An arginine beside a strip of exposed phenylalanines gave this site its character, placing a positive charge next to a hydrophobic stretch of β-sheet. The target was a PKD domain-containing protein from unclassified Gemmatimonadota, and the binder was an antibody Fv. All structures and effects on binding described here came from computation, not experiment.

Target sequence: MPRFPLPALRACTTCAVLLVGCQSPVAPVQSTATRPPAQPTQPTLSFEISGPSQIDTNGPFSWVAFAFGGSGQYQYRWDVTRQAGQQPITTSSERGLSLLVTDSDGDMVLRLTVTSGNQTRVESLAVRNCIGGCK

Starting design: VH: QVQLKESGPDLVQPSQTLSLTCTVSGFSSTSHMNHWVRQPPGKGLEWVGTLFKSGRVVYNSALKSRLSISRDTSKNQVFLKLSSLETEDTAMYYCTRGDFDARKWSYFEYWGQGTSVTVSS VL: DIQMTQTTSSLSASLGDRVTFSCRASQDISSDVNWYQQKPDGTVKLLIFYTSSLASGVPSRFSGSGSGTDYSLTIANLEQEDFATYFCQQDDSFPLTFGSGTKLEIK

Predicted structure:
Amino acid sequence: MPRFPLPALRACTTCAVLLVGCQSPVAPVQSTATRPPAQPTQPTLSFEISGPSQIDTNGPFSWVAFAFGGSGQYQYRWDVTRQAGQQPITTSSERGLSLLVTDSDGDMVLRLTVTSGNQTRVESLAVRNCIGGCK
Amino acid sequence: QVQLKESGPDLVQPSQTLSLTCTVSGFSSTSHMNHWVRQPPGKGLEWVGTLFKSGRVVYNSALKSRLSISRDTSKNQVFLKLSSLETEDTAMYYCTRGDFDARKWSYFEYWGQGTSVTVSS
Amino acid sequence: DIQMTQTTSSLSASLGDRVTFSCRASQDISSDVNWYQQKPDGTVKLLIFYTSSLASGVPSRFSGSGSGTDYSLTIANLEQEDFATYFCQQDDSFPLTFGSGTKLEIK
Repeated sequence: MPRFPLPALRACTTCAVLLVGCQSPVAPVQSTATRPPAQPTQPTLSFEISGPSQIDTNGPFSWVAFAFGGSGQYQYRWDVTRQAGQQPITTSSERGLSLLVTDSDGDMVLRLTVTSGNQTRVESLAVRNCIGGCK
Repeated sequence: QVQLKESGPDLVQPSQTLSLTCTVSGFSSTSHMNHWVRQPPGKGLEWVGTLFKSGRVVYNSALKSRLSISRDTSKNQVFLKLSSLETEDTAMYYCTRGDFDARKWSYFEYWGQGTSVTVSS
Repeated sequence: DIQMTQTTSSLSASLGDRVTFSCRASQDISSDVNWYQQKPDGTVKLLIFYTSSLASGVPSRFSGSGSGTDYSLTIANLEQEDFATYFCQQDDSFPLTFGSGTKLEIK
């Protein structure tokens, strides 16, 4: 681990050089192995799904992803299934997902995969079909 | 019927902290996203921040160091605190709420009437 | 950050006219644009979401269109209550951003 935060480290390194009270060698020299410069870590990829988890009427419904972190650029994959482990009945690569839902449709699971840079995050939203009532 | 009403002081001094309350009725504050939007006099609308259902808050980066948005779910209230006030923080402040109606994914479907805040010595 | 540009600050029109407001995003926003009306008393309401969908209670004389970076709001058959300021807003990504607004004034 570096001893100092990245932005403050550069200013602190300059200040440490100017500080007369610093002891001689502070620490052993780092390994001689070629090491890329410390890169700013991308913020952790995360996202929120906005949209209903229960449906009470026929009609079109929409879900939308709000992604954060990563590279700032996002790729989306929605997979809609009736049951876990089934082939998707619908897929989409859009940020928003729109589905027409009727009483003949069952419950659904919406699985969203978001990729950003070299990070990937997957979340699922269970959507209960209560058209005609639920308990 | 969804209603949002902003309340708080109408006159504050520079360097003080602004505290605004948005009282939500008709729905639970945890079932929707809540937002703050402001409008300086004679200028356009500026998004201040969003409180998600999960409790995540996203802030306007220009304000982030001075800004806090939170809620009290038992009272259906959303709060805005803006510290180290400057005269440029003079604005009308609106509380808004997005709805997840199946045919909408607008962030600002329901608006309060707004509350006017003047930052002046 | 995505900038939303409304280059026209004001428009003048007469009752019964058809007017169109323009809004340009600094990058493709995948039709994630909304339109708002602000009355002179400061009251704001949503008119159009997702480029072309009418919000509840909005008269059919309002319509929206566009794609990519270029979006428009159209009001047909202007009525007295339509003289207000109109803002576009993108909800494609944070930070959420508004255009500067176009004020519609009566001739």

Residues are numbered sequentially along each chain; those marked heavy or light belong to the binder, and all others to the target. At the start, heavy M33, F52, V58 and Y107 and light F94 covered the target's F66 and F68. On either side, heavy R56 formed a salt bridge with target E48, and light D32 with target R95.

## Design 1: heavy A102P

Proline replaced heavy A102, a CDR-H3 residue that rested on target F61. Predicted affinity decreased. The binder shifted, the proline lay against S62 and G96 instead, and light D91 lost its backbone hydrogen bond to R95. Proline's constrained backbone may have altered how the loop sat.

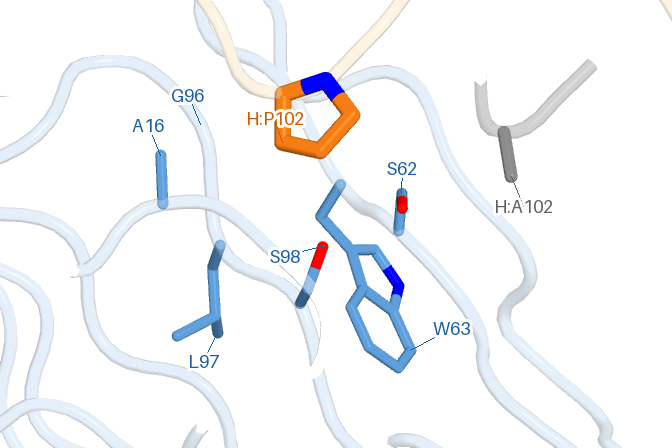
Heavy A102P near target S62, W63 and G96, with the old binder laid onto the new pose, the old side chain gray, the new one orange and target residues blue. Each close-up shows one of several predicted models, with close polar atoms joined by dashes; a bond that most other predictions lack is treated as absent in the text.

## Design 2: heavy A102P, light D92Y

The same proline was paired with tyrosine at light D92, a CDR-L3 residue that only grazed R95. The modelled interaction was about as strong as at the start. In a shifted pose, the proline brushed S62, while the tyrosine lay against Y74 and hydrogen-bonded to its backbone, perhaps offsetting the proline's cost.

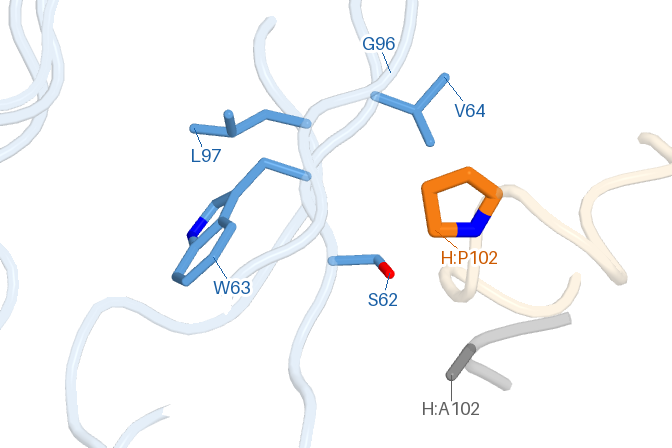
Heavy A102P near target S62, V64 and G96, with the old binder laid onto the new pose.

## Design 3: heavy R56N, light D92Y

Light D92Y next accompanied a mutation of heavy R56, which from CDR-H2 bridged to E48, hydrogen-bonded to S46 and touched F68. Predicted affinity was essentially unchanged, and the starting design was retained. The binder moved, with the asparagine hydrogen-bonding to E48 and the tyrosine to Q73. Gains and losses may have balanced.

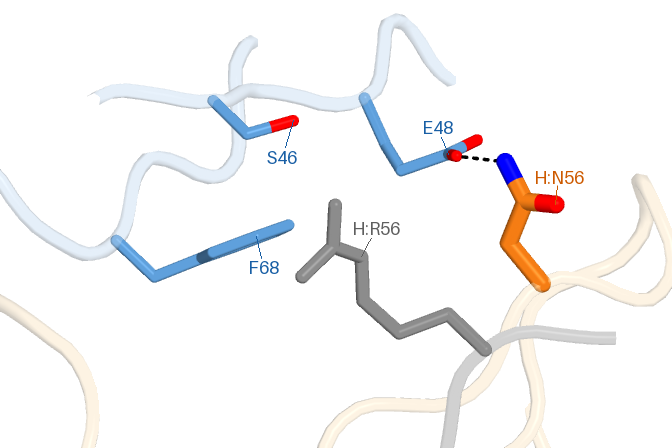
Heavy R56N beside target S46, E48 and F68.

## Design 4: light D32K

This mutation reversed the charge of light D32, the CDR-L1 partner of R95. By the model, the design was far less likely to bind. No reliable pose emerged, so the cause could only be inferred, but lysine would be expected to repel the nearby arginine.

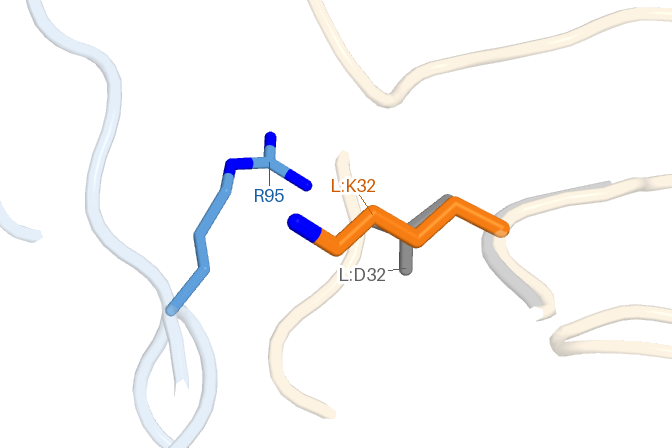
Light D32K beside target R95, with the variant laid onto the earlier design's pose.

## Design 5: heavy K53S, light D32Y

Tyrosine replaced the salt-bridging light D32, and serine replaced heavy K53, which skimmed G51. The pair was computed to be favorable and became the best design so far. The tyrosine packed against V64 and R95 and hydrogen-bonded to the G96 backbone. The serine made no lasting contact, although heavy S31 gained a bond to the G51 backbone and heavy F100 reached S50. An aromatic ring can lie along an arginine, which may have helped, but this comparison did not separate the mutations.

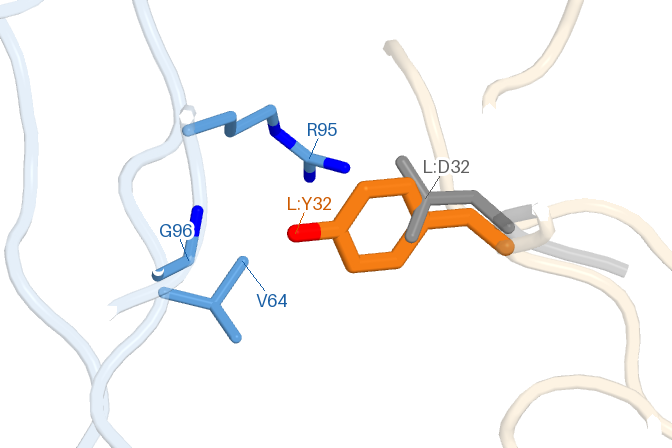
Light D32Y among target V64, R95 and G96.

## Design 6: heavy W105D

In that new background, heavy W105 of CDR-H3 lay against S62, V64 and G96. Replacing it with aspartate was expected to enhance affinity, and the mutation was carried forward. The aspartate had no steady partner, so the contacts did not explain the gain. Possibly the bulky indole had hindered the fit of neighboring residues.

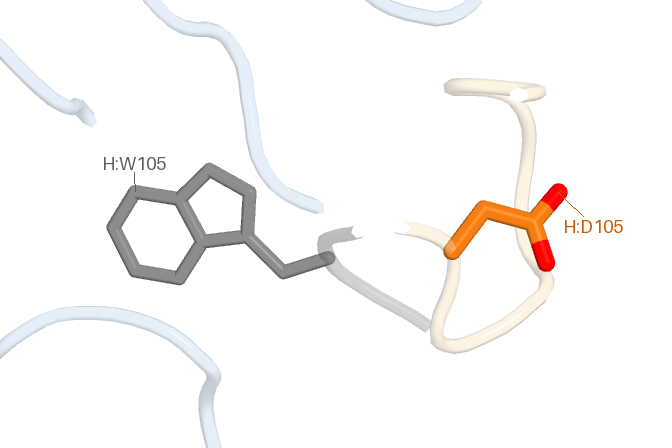
Heavy W105D, with the old binder laid onto the new pose and no target residue close enough to draw.

## Design 7: light D92Y

Light D92, which by now made a backbone hydrogen bond to R95, was changed to tyrosine on its own. The modelled interaction got weaker. The ring engaged Y74 and light D91 gained a salt bridge with R95, but the binder shifted, breaking the heavy R56 bridge to E48 and the light Y32 bond to G96. Accommodating the ring apparently cost more elsewhere than it returned locally.

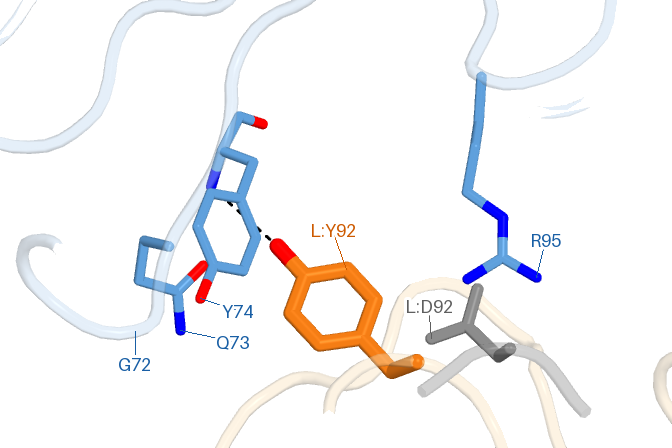
Light D92Y near target Q73, Y74 and R95.

## Design 8: light D92Y/F94L

The same tyrosine was combined with leucine at light F94, which sat on F66 and F68. Predicted affinity increased, making this the best design so far. Light Y92 packed against and hydrogen-bonded to both Q73 and Y74 while keeping the backbone bond to R95, and the leucine still covered both phenylalanines. As the binder resettled, heavy A102 and R103 reached target P60, though CDR-H2 gave up some contacts. Only the leucine distinguished this design from design 7, suggesting that its smaller side chain let the tyrosine seat properly.

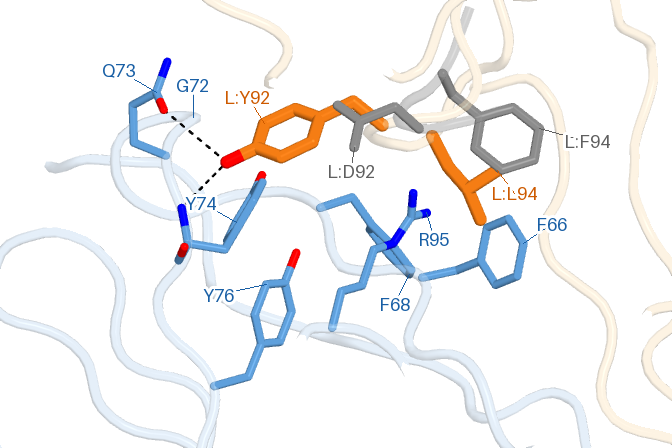
Light D92Y/F94L with target F66, F68, Q73, Y74 and R95.

## Design 9: heavy F100H/Y107F

Both mutations fell in CDR-H3, where heavy F100 nestled against target F4, V64 and F66, and heavy Y107 no longer had a stable contact. Together they were computed to be unfavorable. The histidine merely brushed S50 and S62, heavy F107 remained unengaged, and the shifted pose cost light Y92 its bond to R95. A smaller, more polar ring probably suited the hydrophobic patch less well, although it was not tested alone.

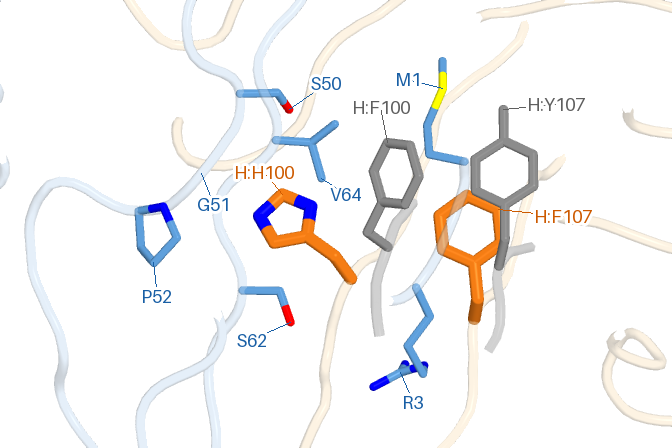
Heavy F100H/Y107F near target S50, S62 and V64.

## Design 10: light Y32D/Y92N

Two tyrosines were replaced: light Y32, which leaned on R95, and light Y92, which held Q73, Y74 and R95. Predicted affinity fell sharply. The aspartate restored the salt bridge, but the asparagine made only glancing contacts, and CDR-H3 slid from N58, P60 and F61 toward S62. Losing either ring could have unsettled the pose.

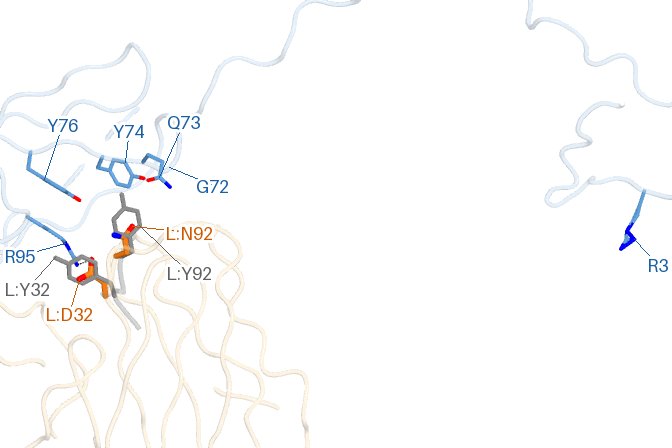
Light Y32D/Y92N with target Q73, Y74 and R95.

## Design 11: heavy F52Y, light S53A

Heavy F52, packed against E48 and F66, gained a hydroxyl, while light S53, with no consistent contact, lost one. The model rated this design much less likely to bind and gave no dependable pose. Crowding or burial of the new hydroxyl was a plausible cause, but the light-chain mutation could not be excluded.

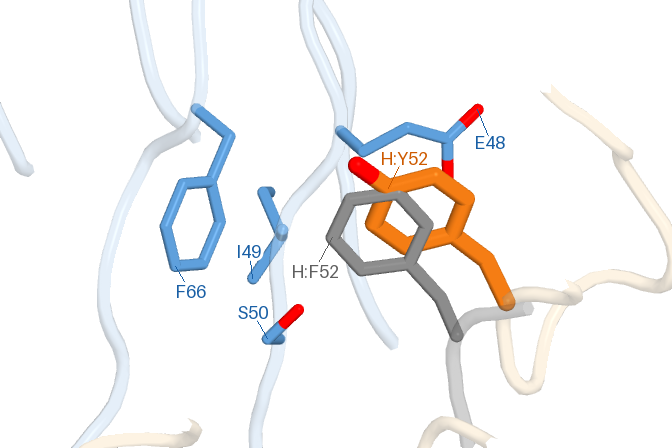
Heavy F52Y near target E48, S50 and F66.

## Design 12: light Y50I/S93W

Isoleucine replaced light Y50, which touched R3, and tryptophan replaced light S93, which hydrogen-bonded to Y74 and the A67 backbone. The combination was expected to reduce affinity greatly. The isoleucine met F4 and the tryptophan met P43, F68 and G69, while CDR-H3 lost its hold on N58, P60 and F61. A large ring in place of a small hydrogen-bonding residue may have levered the binder aside.

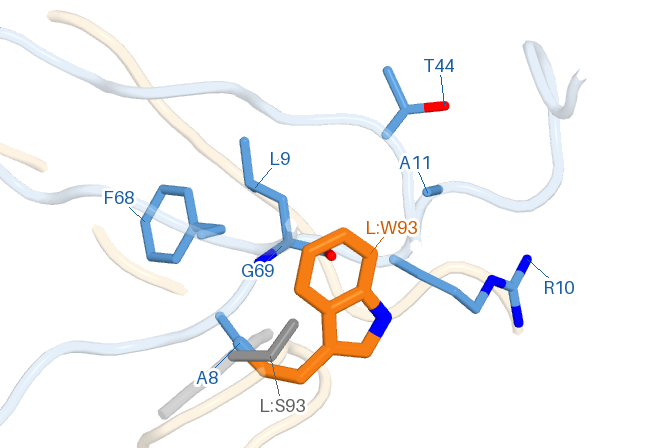
Light S93W near target T44, F68 and G69, with the old binder laid onto the new pose.

## Design 13: heavy V58L, light Y92H

Heavy V58, resting on F68, was enlarged to leucine, and histidine took the place of light Y92 beside Q73 and Y74. The modelled interaction became much weaker. The leucine kept its contact, but the histidine retained only packing against Y74, and CDR-H3 again lost contacts as the binder moved. The missing hydrogen bonds of the tyrosine offered a likely explanation, though the leucine's bulk might have contributed.

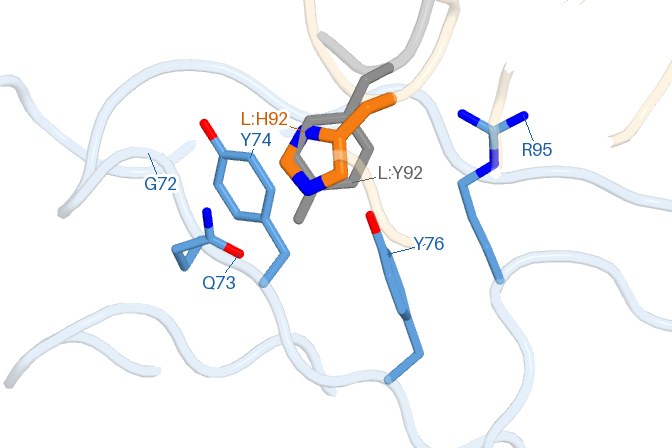
Light Y92H beside target Q73, Y74 and R95.

## Design 14: light Y32D

Light Y32, lying against R95, was returned to aspartate with no other change. This was computed to be strongly unfavorable. The salt bridge re-formed, but in the altered pose light Y92 lost its backbone bond to R95, and heavy R103 left N58 and P60. In this background, aromatic packing seemed to support the wider interface better than charge pairing, perhaps because an exposed salt bridge must compete with water.

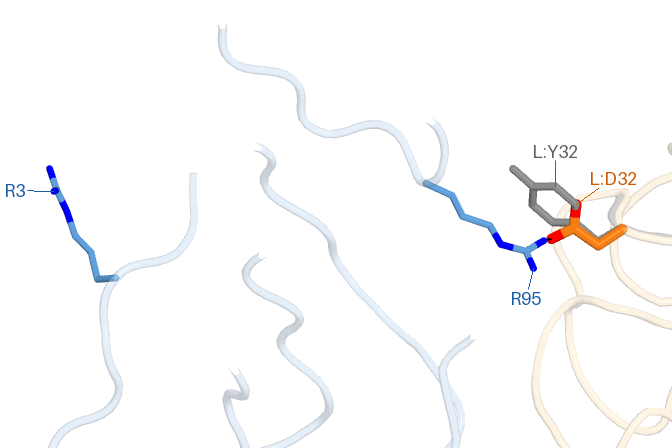
Light Y32D with target R3 and R95.

## Design 15: light F49G/Y92E

Glycine replaced light F49, a framework residue without a steady target contact, and glutamate replaced light Y92 at the Q73–Y74 loop. Predicted affinity decreased. The glutamate touched Y74 but made none of the tyrosine's hydrogen bonds, and light L94 slipped off F66. These losses may have been responsible, as may a cavity left in the framework.

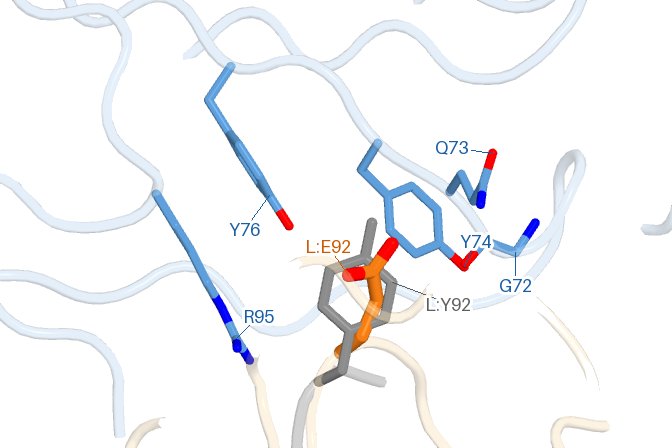
Light Y92E near target Q73, Y74 and R95.

## Design 16: light Y92N/L94F

Light Y92, against Q73 and Y74, became asparagine, and light L94, on F66 and F68, reverted to phenylalanine. Binding was far less likely, by the model. The asparagine bonded only to the G72 backbone, while the phenylalanine covered the same target rings. CDR-H2 regained contacts and heavy D105 bridged to R95, but heavy A102 left P60 and F61. The pair appeared to undo much of the rearrangement seen in design 8.

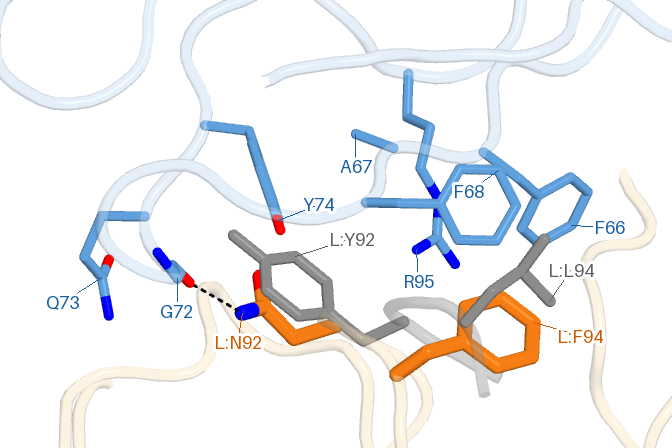
Light Y92N/L94F with target F66, F68, G72 and Y74.

## What the predictions favored

Design 8 was the best overall, with predicted affinity far above that of the start and a confidently modelled interface. It carried heavy K53S/W105D and light D32Y/D92Y/F94L.

Final design: VH: QVQLKESGPDLVQPSQTLSLTCTVSGFSSTSHMNHWVRQPPGKGLEWVGTLFSSGRVVYNSALKSRLSISRDTSKNQVFLKLSSLETEDTAMYYCTRGDFDARKDSYFEYWGQGTSVTVSS VL: DIQMTQTTSSLSASLGDRVTFSCRASQDISSYVNWYQQKPDGTVKLLIFYTSSLASGVPSRFSGSGSGTDYSLTIANLEQEDFATYFCQQDYSLPLTFGSGTKLEIK

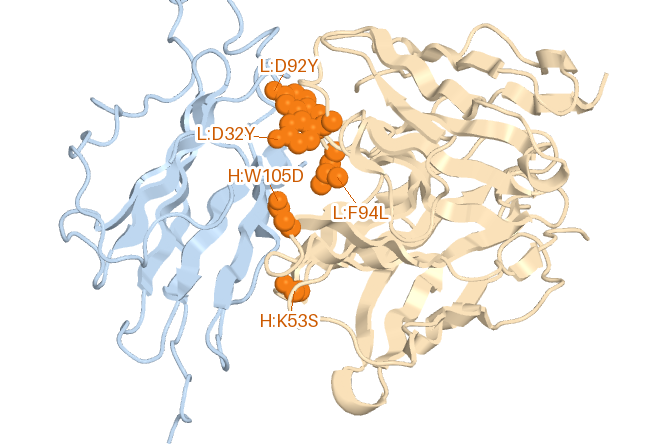
The whole final complex, with the target pale blue, the binder pale orange and side chains that differ from the start shown as orange spheres.

At target R95, the predictions favored tyrosine at light 32 over either charge tried, with light D91 supplying the salt bridge. At Q73 and Y74, they favored tyrosine at light 92, able both to pack and to hydrogen-bond, provided that leucine accompanied it at light 94. Designs that exchanged this tyrosine for asparagine, histidine or glutamate all fared worse, though each carried a second mutation.

Over V64, F66 and F68, the preferred surface was nonpolar, formed by heavy M33, F52, V58 and F100 and light L94. At its edges, heavy R56 paired with E48, light S93 supplied hydrogen bonds, and heavy A102 and R103 held the target around P60. Aspartate was preferred to tryptophan at heavy 105, for no clear structural reason.

Single mutations argued against a charge at light 32 and proline at heavy 102. Paired mutations argued, less certainly, against more polar rings at heavy 52 and 100 and against bulk at light 93. Overall, the predictions favored a hydrophobic center flanked by tyrosines, with neighbors small enough to let those rings settle.